Mutating a minibinder against YjgH

The target is the RutC family protein YjgH, from Pseudomonadota.

Target sequence: MSDTDAAASYGYCEARIADRILFCSGQIGIEADGSVAPDPSRQYELAFAALGEVLRRHGCGASDIVDLTSFHVGYPAHMDGFIAAKSAFMQGGSTCWTAIGVSALGHPRSIVEIKAVALLPHAV

Starting binder sequence: MKKRKYLVHFASVKSKDKKKAKKKAKKLMKEYKKKGYEPSSNLYPYKDDGGNIVYVLAFYEVID

Predicted structure:
């Protein structure tokens, strides 16, 4: 779980609600010690686990995601593994999904970042 | 009436032998089902750069 107080001092938050829409900041796959695993599947697992935690904290699950953007260093390498992880995370469900190849991410060894937008139940 | 599901564990199991990889996956699913978690029903194995057959598993807490 990221330190939300530190993120706020740098001008971002883990998620923000506008109306009934939850906008989640991007998640990369980071171990508890701050390191990035060389194994792509481990990075995918960690990124989705981090997203799952943010969603759960706001009363959402993977099925509430309405839009997912994934950013990949080395695209399309390892996309079979990413799709397998995404499918397990979504329990076979689907959402609007865009995958984008990029030259680098915020950590030099990160190969994936995922950014989700979810819809909260309507509040009265 | 849709139940809420929250991810509690994410894991991979691998082996260069497809039957062994599948057995590892089934064993882990059984272990988590005993703890009351719902395993993912959409298991899509792939082959990694090392030649391993990889099963990716997600496990959910289901809340009424």
């Amino acid at each position: 779980m990221s330190d939300t107080d530190a993120a706020a001092s740098y001008g971002y938050c883990e998620a923000r609600i506008a109306d009934r829409i939850l906008f989640c900041s991007g998640q990369i796959g980071i171990e508890a010690d701050g390191s990035v695993a060389p194994d792509p599947s481990r990075q995918y697992e960690l990124a989705f686990a981090a997203l799952g935690e943010v969603l759960r904290r706001h009363g959402c699950g993977a099925s509430d995601i309405v839009d997912l953007t994934s950013f990949h260093v080395g695209y399309p390498a390892h996309m079979d593994g990413f799709i397998a992880a995404k499918s397990a995370f979504m329990q076979g469900g689907s959402t609007c999904w865009t995958a984008i190849g990029v030259s680098a991410l915020g950590h030099p060894r990160s190969i994936v970042e995922i950014k989700a937008v979810a819809l909260l139940p309507h509040a009265v | 009436m849709k139940k809420r599901k929250y991810l509690v564990h994410f894991a991979s199991v691998k082996s260069k032998d497809k039957k062994k990889a599948k057995k590892k996956a089934k064993k882990l699913m059984k272990e988590y089902k005993k703890k009351g978690y719902e395993p993912s029903s959409n298991l899509y194995p792939y082959k990694d750069d090392g030649g391993n057959i990889v099963y990716v598993l997600a496990f959910y807490e289901v809340i009424d």

Every structure and binding effect here is a computational prediction, with no experimental measurement behind it.

The first mutant combines Leu43Lys and Tyr60Phe. Leu43 has no steady target contact, while Tyr60, on strand 4, hydrogen-bonds to the backbone of target Phe89 and rests against Gln91. The mutant is predicted to outperform the starting binder and becomes the current lead. Lys43 stays uninvolved, and Phe60 lies against both target residues, suggesting that a nonpolar ring suits this spot even without the hydrogen bond.

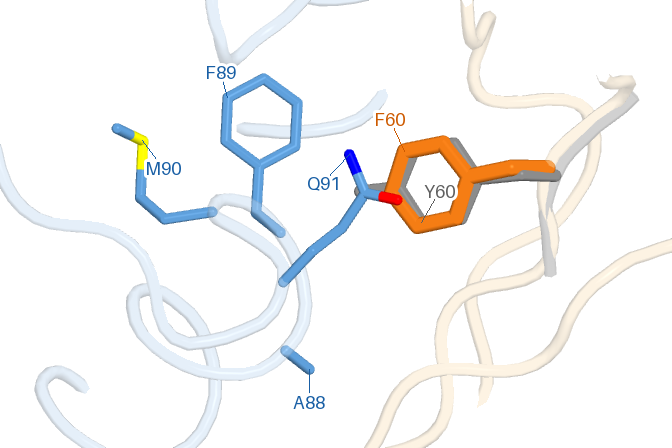
Tyr60Phe near target Phe89 and Gln91, with the old side chain gray, the new one orange and target residues blue. Throughout, dashed lines are the polar contacts of just the one model drawn; the text goes by what most predictions agree on, which may be fewer bonds.

Next come Arg4Ala and Ala11Trp. Arg4, on strand 1, forms a salt bridge with target Asp64, hydrogen-bonds to the Gly59 backbone and touches Pro121; Ala11 only grazes target Glu45. The mutations make the modelled binder less sticky and are dropped. Ala4 loses those contacts and Trp11 adds none, so the missing arginine is the likelier cause.

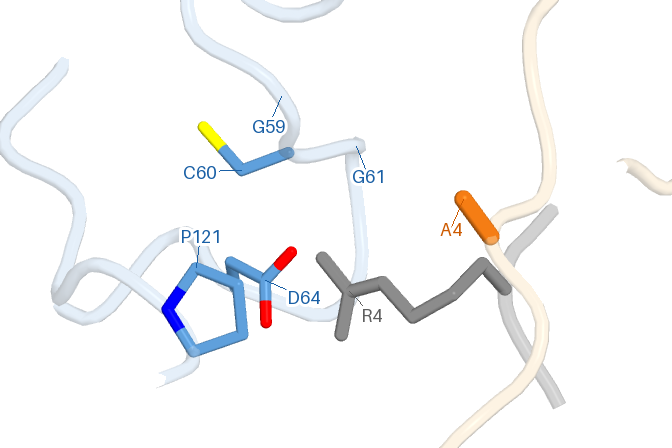
Arg4Ala near target Gly59, Asp64 and Pro121.

Leu7Phe and His9Val both alter strand 1, where Leu7 sits against target Ala49 and Phe89 and His9 has no lasting contact. Predicted affinity rises, and both are kept. Phe7 has the same partners and may fill the hydrophobic space better. Val9 makes no contact but could help too, since valine favors strands.

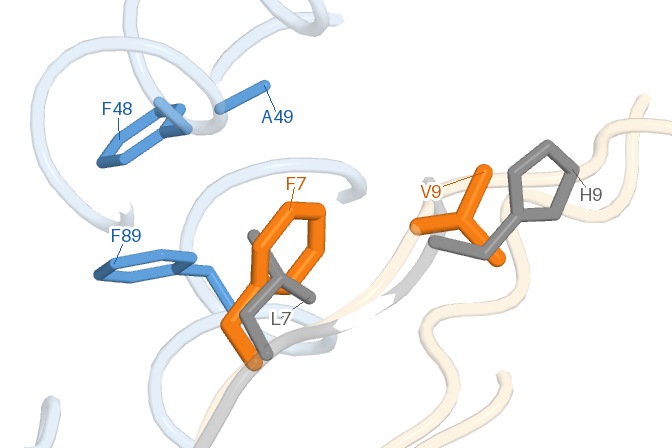
Leu7Phe and His9Val, with target Phe48, Ala49 and Phe89.

Glu31Lys, in the helix, and Asn42Ala, in a loop, replace residues with no steady hold on the target. They stabilize the computed complex and join the current lead. Ala42 now meets target Ser87, and binder Ser40 hydrogen-bonds to the backbone of target Ala88. The smaller side chain may let the loop settle closer, though Lys31 could contribute indirectly.

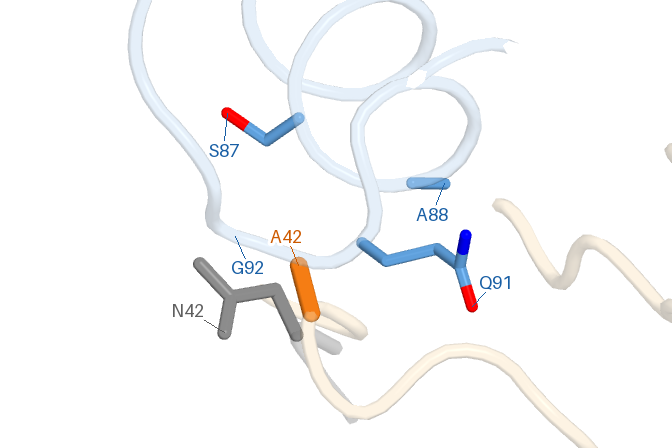
Asn42Ala near target Ser87 and Ala88.

Phe7Ala and Phe10Met remove two rings: Phe7 touches target Ala49 and Phe89, and Phe10 touches Glu45, Phe48, Ala85 and Phe89. Predicted affinity worsens greatly, so the current lead stands. Met10 keeps the old partners and adds Ala49, but Ala7 merely brushes target Gly52. A gap in the hydrophobic core of the interface is a plausible cause.

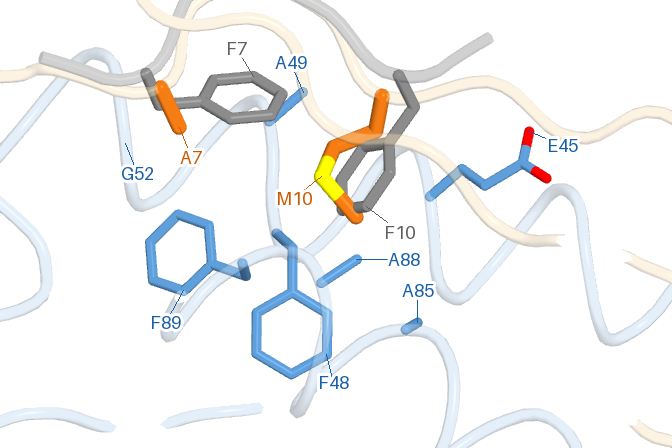
Phe10Met and Phe7Ala, with target Phe48, Ala49 and Phe89.

Ser41Gln changes a loop residue that hydrogen-bonds to the backbone of target Gln91. Its companion, Tyr46His, changes a strand 3 residue that covers target Asp80, Gly81 and Ala84 and hydrogen-bonds to the target's own Ser41. This mutant roughly matches the current lead in predicted binding and is not adopted. Gln41 loses its bond, but His46 keeps every partner except Ala84, so a smaller polar ring seems adequate.

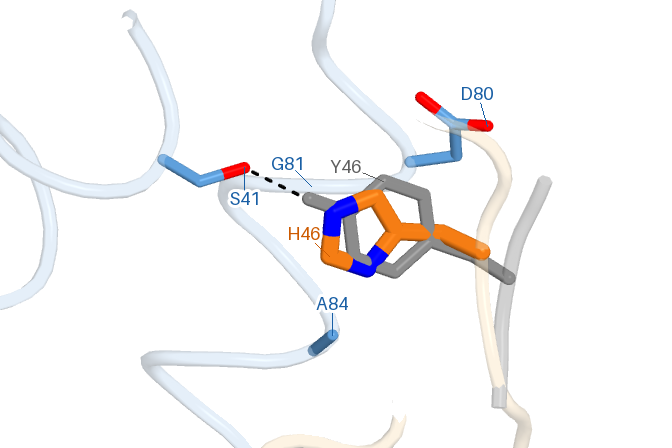
Tyr46His near target Ser41, Asp80, Gly81 and Ala84.

Lys5Tyr and Tyr6Asp return to strand 1. Lys5 skims target Gly61 and Gln91, while Tyr6 lies on Arg56 and Cys60. The binder is predicted to be less sticky, and both mutations are discarded. Tyr5 gains packing on Gln91, but Asp6 retains only Arg56. An opposite charge there may be a poor substitute for a broad ring.

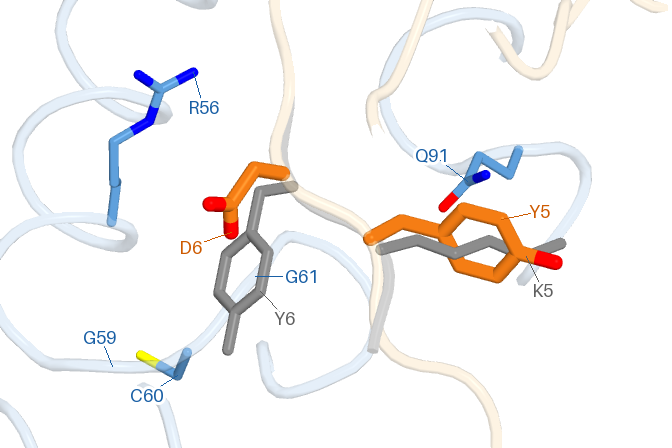
Tyr6Asp and Lys5Tyr, with target Arg56, Cys60 and Gln91.

Leu28Val alters a helix residue with no steady contact, and Tyr44Lys a loop residue resting on target Ser87. Computed affinity rises, making this the current lead. Val28 stays off the target, Lys44 just reaches target Ala84, and binder Arg4 regains a previously lost bond to the target's Gly59 backbone. These contacts do not clearly explain the gain.

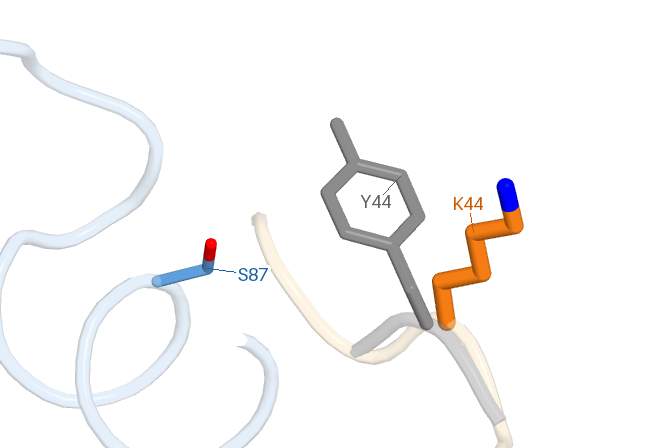
Tyr44Lys near target Ser87.

Ala11Glu, in a loop, and Ala25Met, in the helix, affect residues that do not engage the target. The modelled complex is about as stable as before, and neither is retained. The new side chains also make no steady contact, which probably explains the tolerance.

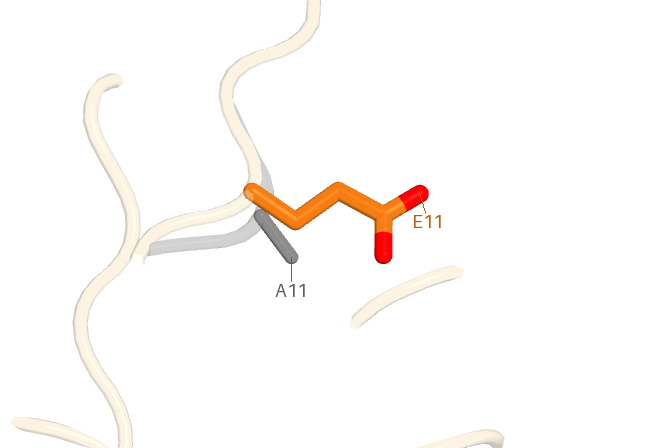
Ala11Glu, with no target residue close enough to draw.

Asp49Lys comes with Ile53Thr. Asp49, in a loop, hydrogen-bonds to target His78, while Ile53 on strand 4 has no partner. Predicted affinity is roughly maintained, and the current lead stays. Lys49 leans on His78 instead and Thr53 remains uninvolved, so that hydrogen bond appears replaceable.

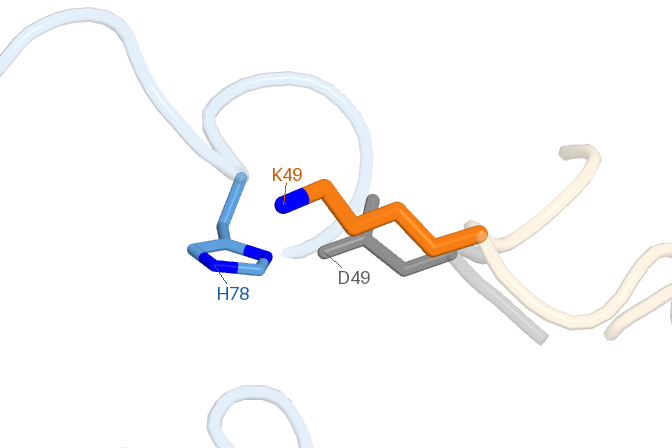
Asp49Lys near target His78.

Lys23Glu, in the helix, and Phe59Ile, on strand 4, change residues without steady target contacts. The mutant underperforms the current lead in predicted binding and is set aside. Neither new residue engages the target, yet binder Ser41 and Ala42 let go of target Gln91 and Ser87. A shift within the binder's fold may be responsible.

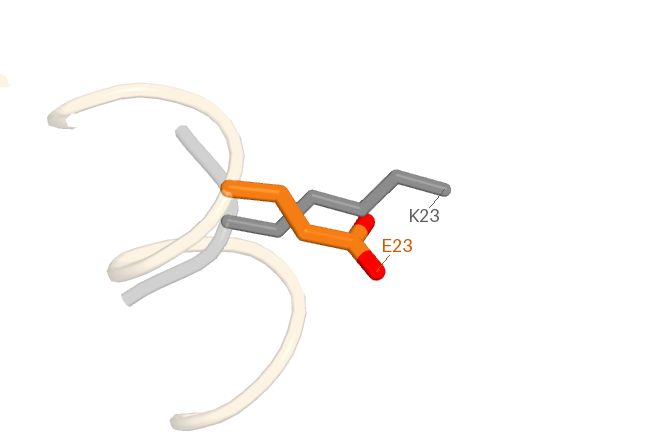
Lys23Glu, with no target residue close enough to draw.

Phe10Leu and Val56Ile follow. Phe10 now touches target Glu45, Phe48 and Phe89, and Val56, on strand 4, touches Ala84 and Ala85. The modelled binder becomes far less sticky, so neither is kept. Leu10 no longer reaches Phe89, suggesting that the ring matters. Ile56 keeps its partners, although its extra bulk could also cost something.

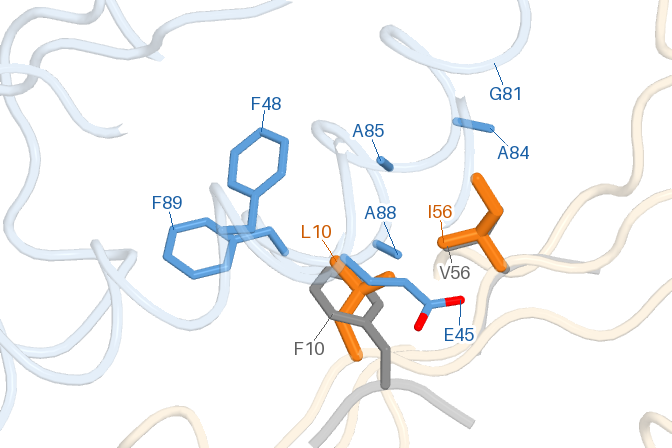
Phe10Leu and Val56Ile, with target Phe48, Ala84, Ala85 and Phe89.

Arg4Lys and Phe10Lys alter the link to target Gly59, Asp64 and Pro121 and the ring against Glu45, Phe48 and Phe89. Predicted affinity falls steeply, and the current lead stays. No reliable bound arrangement emerges, so new contacts cannot be read. Placing a charge among phenylalanines is probably the harsher change.

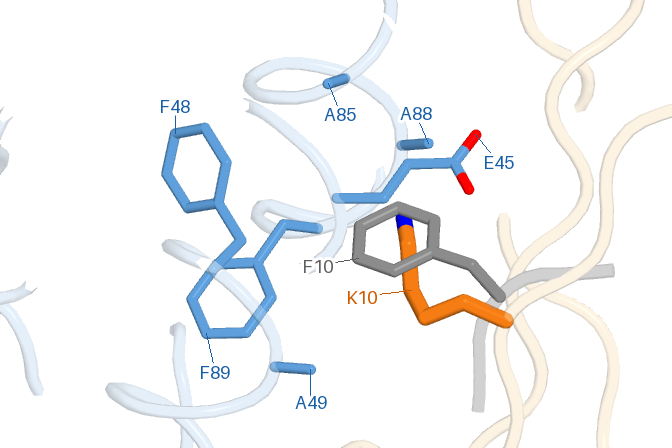
Phe10Lys laid onto the earlier design's pose, near target Glu45, Phe48 and Phe89.

Tyr6Asn and Phe60Asp replace the ring on target Arg56, Gly59 and Cys60 and the ring on Phe89 and Gln91. They strongly destabilize the predicted complex and are dropped. The binder cannot be placed with confidence, plausibly because short polar side chains replace neither packing surface.

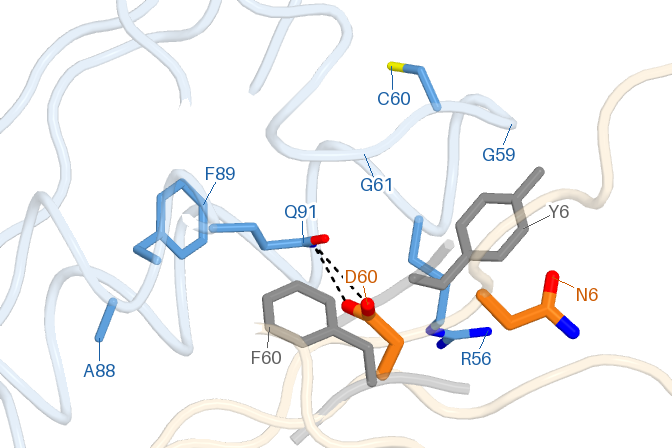
Tyr6Asn and Phe60Asp, with target Arg56, Cys60, Phe89 and Gln91.

Lys5Thr is paired with Ser40Trp. Lys5 grazes target Gly61 and Gln91, while loop residue Ser40 nestles against Ala88 and hydrogen-bonds to its backbone. Computed affinity worsens sharply, and the pair is discarded. Thr5 hydrogen-bonds to Gln91 and Trp40 lies against it, but binder residues 40 to 42 lose their former contacts. Tryptophan is probably too bulky for this close approach.

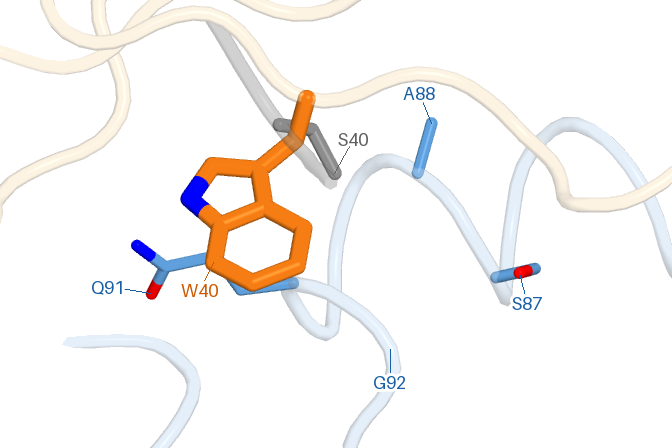
Ser40Trp near target Ser87, Ala88 and Gln91.

Ala42Ser and Phe60Glu change the residue touching target Ser87 and the ring on Phe89 and Gln91. In predicted binding the mutant falls far short of the current lead, which stays. Its position on the target is uncertain. Like aspartate, glutamate at 60 would put a charge beside Phe89, making it the likelier cause.

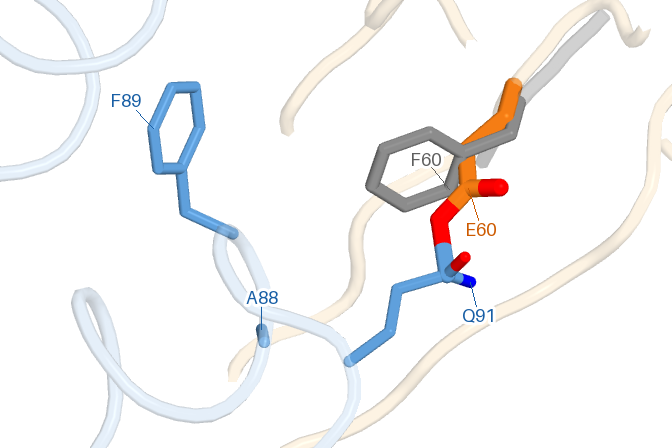
Phe60Glu near target Ala88, Phe89 and Gln91.

Tyr46Ser and Phe60Ala shrink the ring over target Asp80, Gly81 and Ala84 and the ring on Phe89 and Gln91. The binder is predicted to be much less sticky, and neither mutation is kept. No dependable complex is found. No charge is added here, so lost packing alone may suffice, though the two sites cannot be separated.

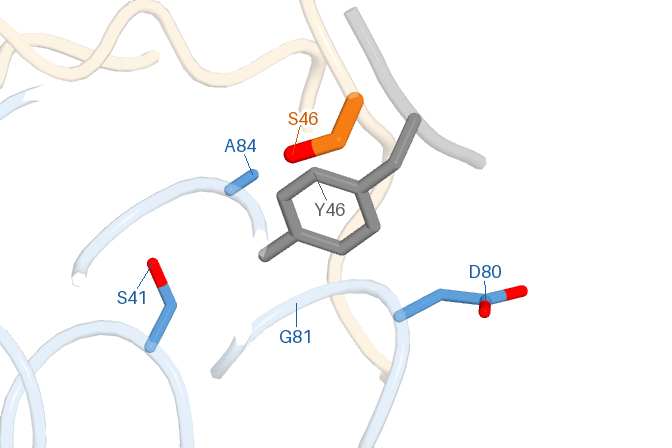
Tyr46Ser near target Asp80, Gly81 and Ala84.

The best design overall is the eighth mutant, which carries Leu7Phe, His9Val, Leu28Val, Glu31Lys, Asn42Ala, Leu43Lys, Tyr44Lys and Tyr60Phe. It is predicted to bind far better than the starting binder, with a confidently modelled interface.

Final binder sequence: MKKRKYFVVFASVKSKDKKKAKKKAKKVMKKYKKKGYEPSSAKKPYKDDGGNIVYVLAFFEVID

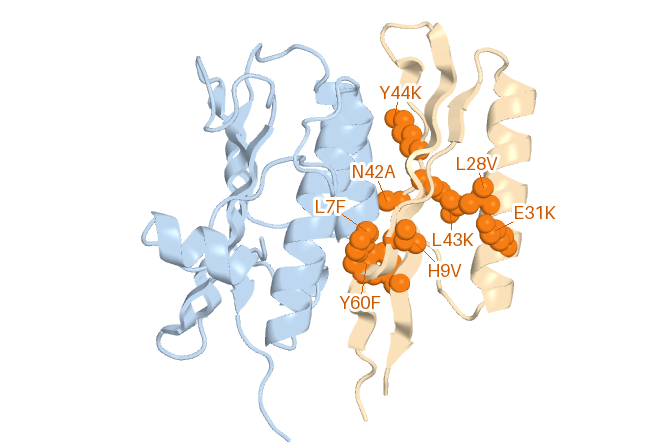
The final complex, with the target pale blue, the binder pale orange and side chains that differ from the start as orange spheres.

Because the mutations come in pairs, each position's preference is an inference. The predictions favor surrounding target Phe89 with phenylalanines at binder positions 7, 10 and 60, with Phe7 also meeting target Ala49 and Phe10 meeting Phe48. They favor Arg4 opposite target Asp64, Tyr6 over target Arg56 and Cys60, and tyrosine or histidine at 46 over target Asp80 and Gly81. Compact residues suit the close approach to the target's Ala84 to Ala88 stretch, namely binder Ser40, Ala42 and Val56, while positions 11, 25, 49 and 53 look more tolerant.

The changes to avoid are shrinking the three phenylalanines, placing a charge at 10 or 60, putting a short polar residue at 6 and adding bulk at 40. Residues that never touch the target also deserve care, since changing them can weaken predicted binding too.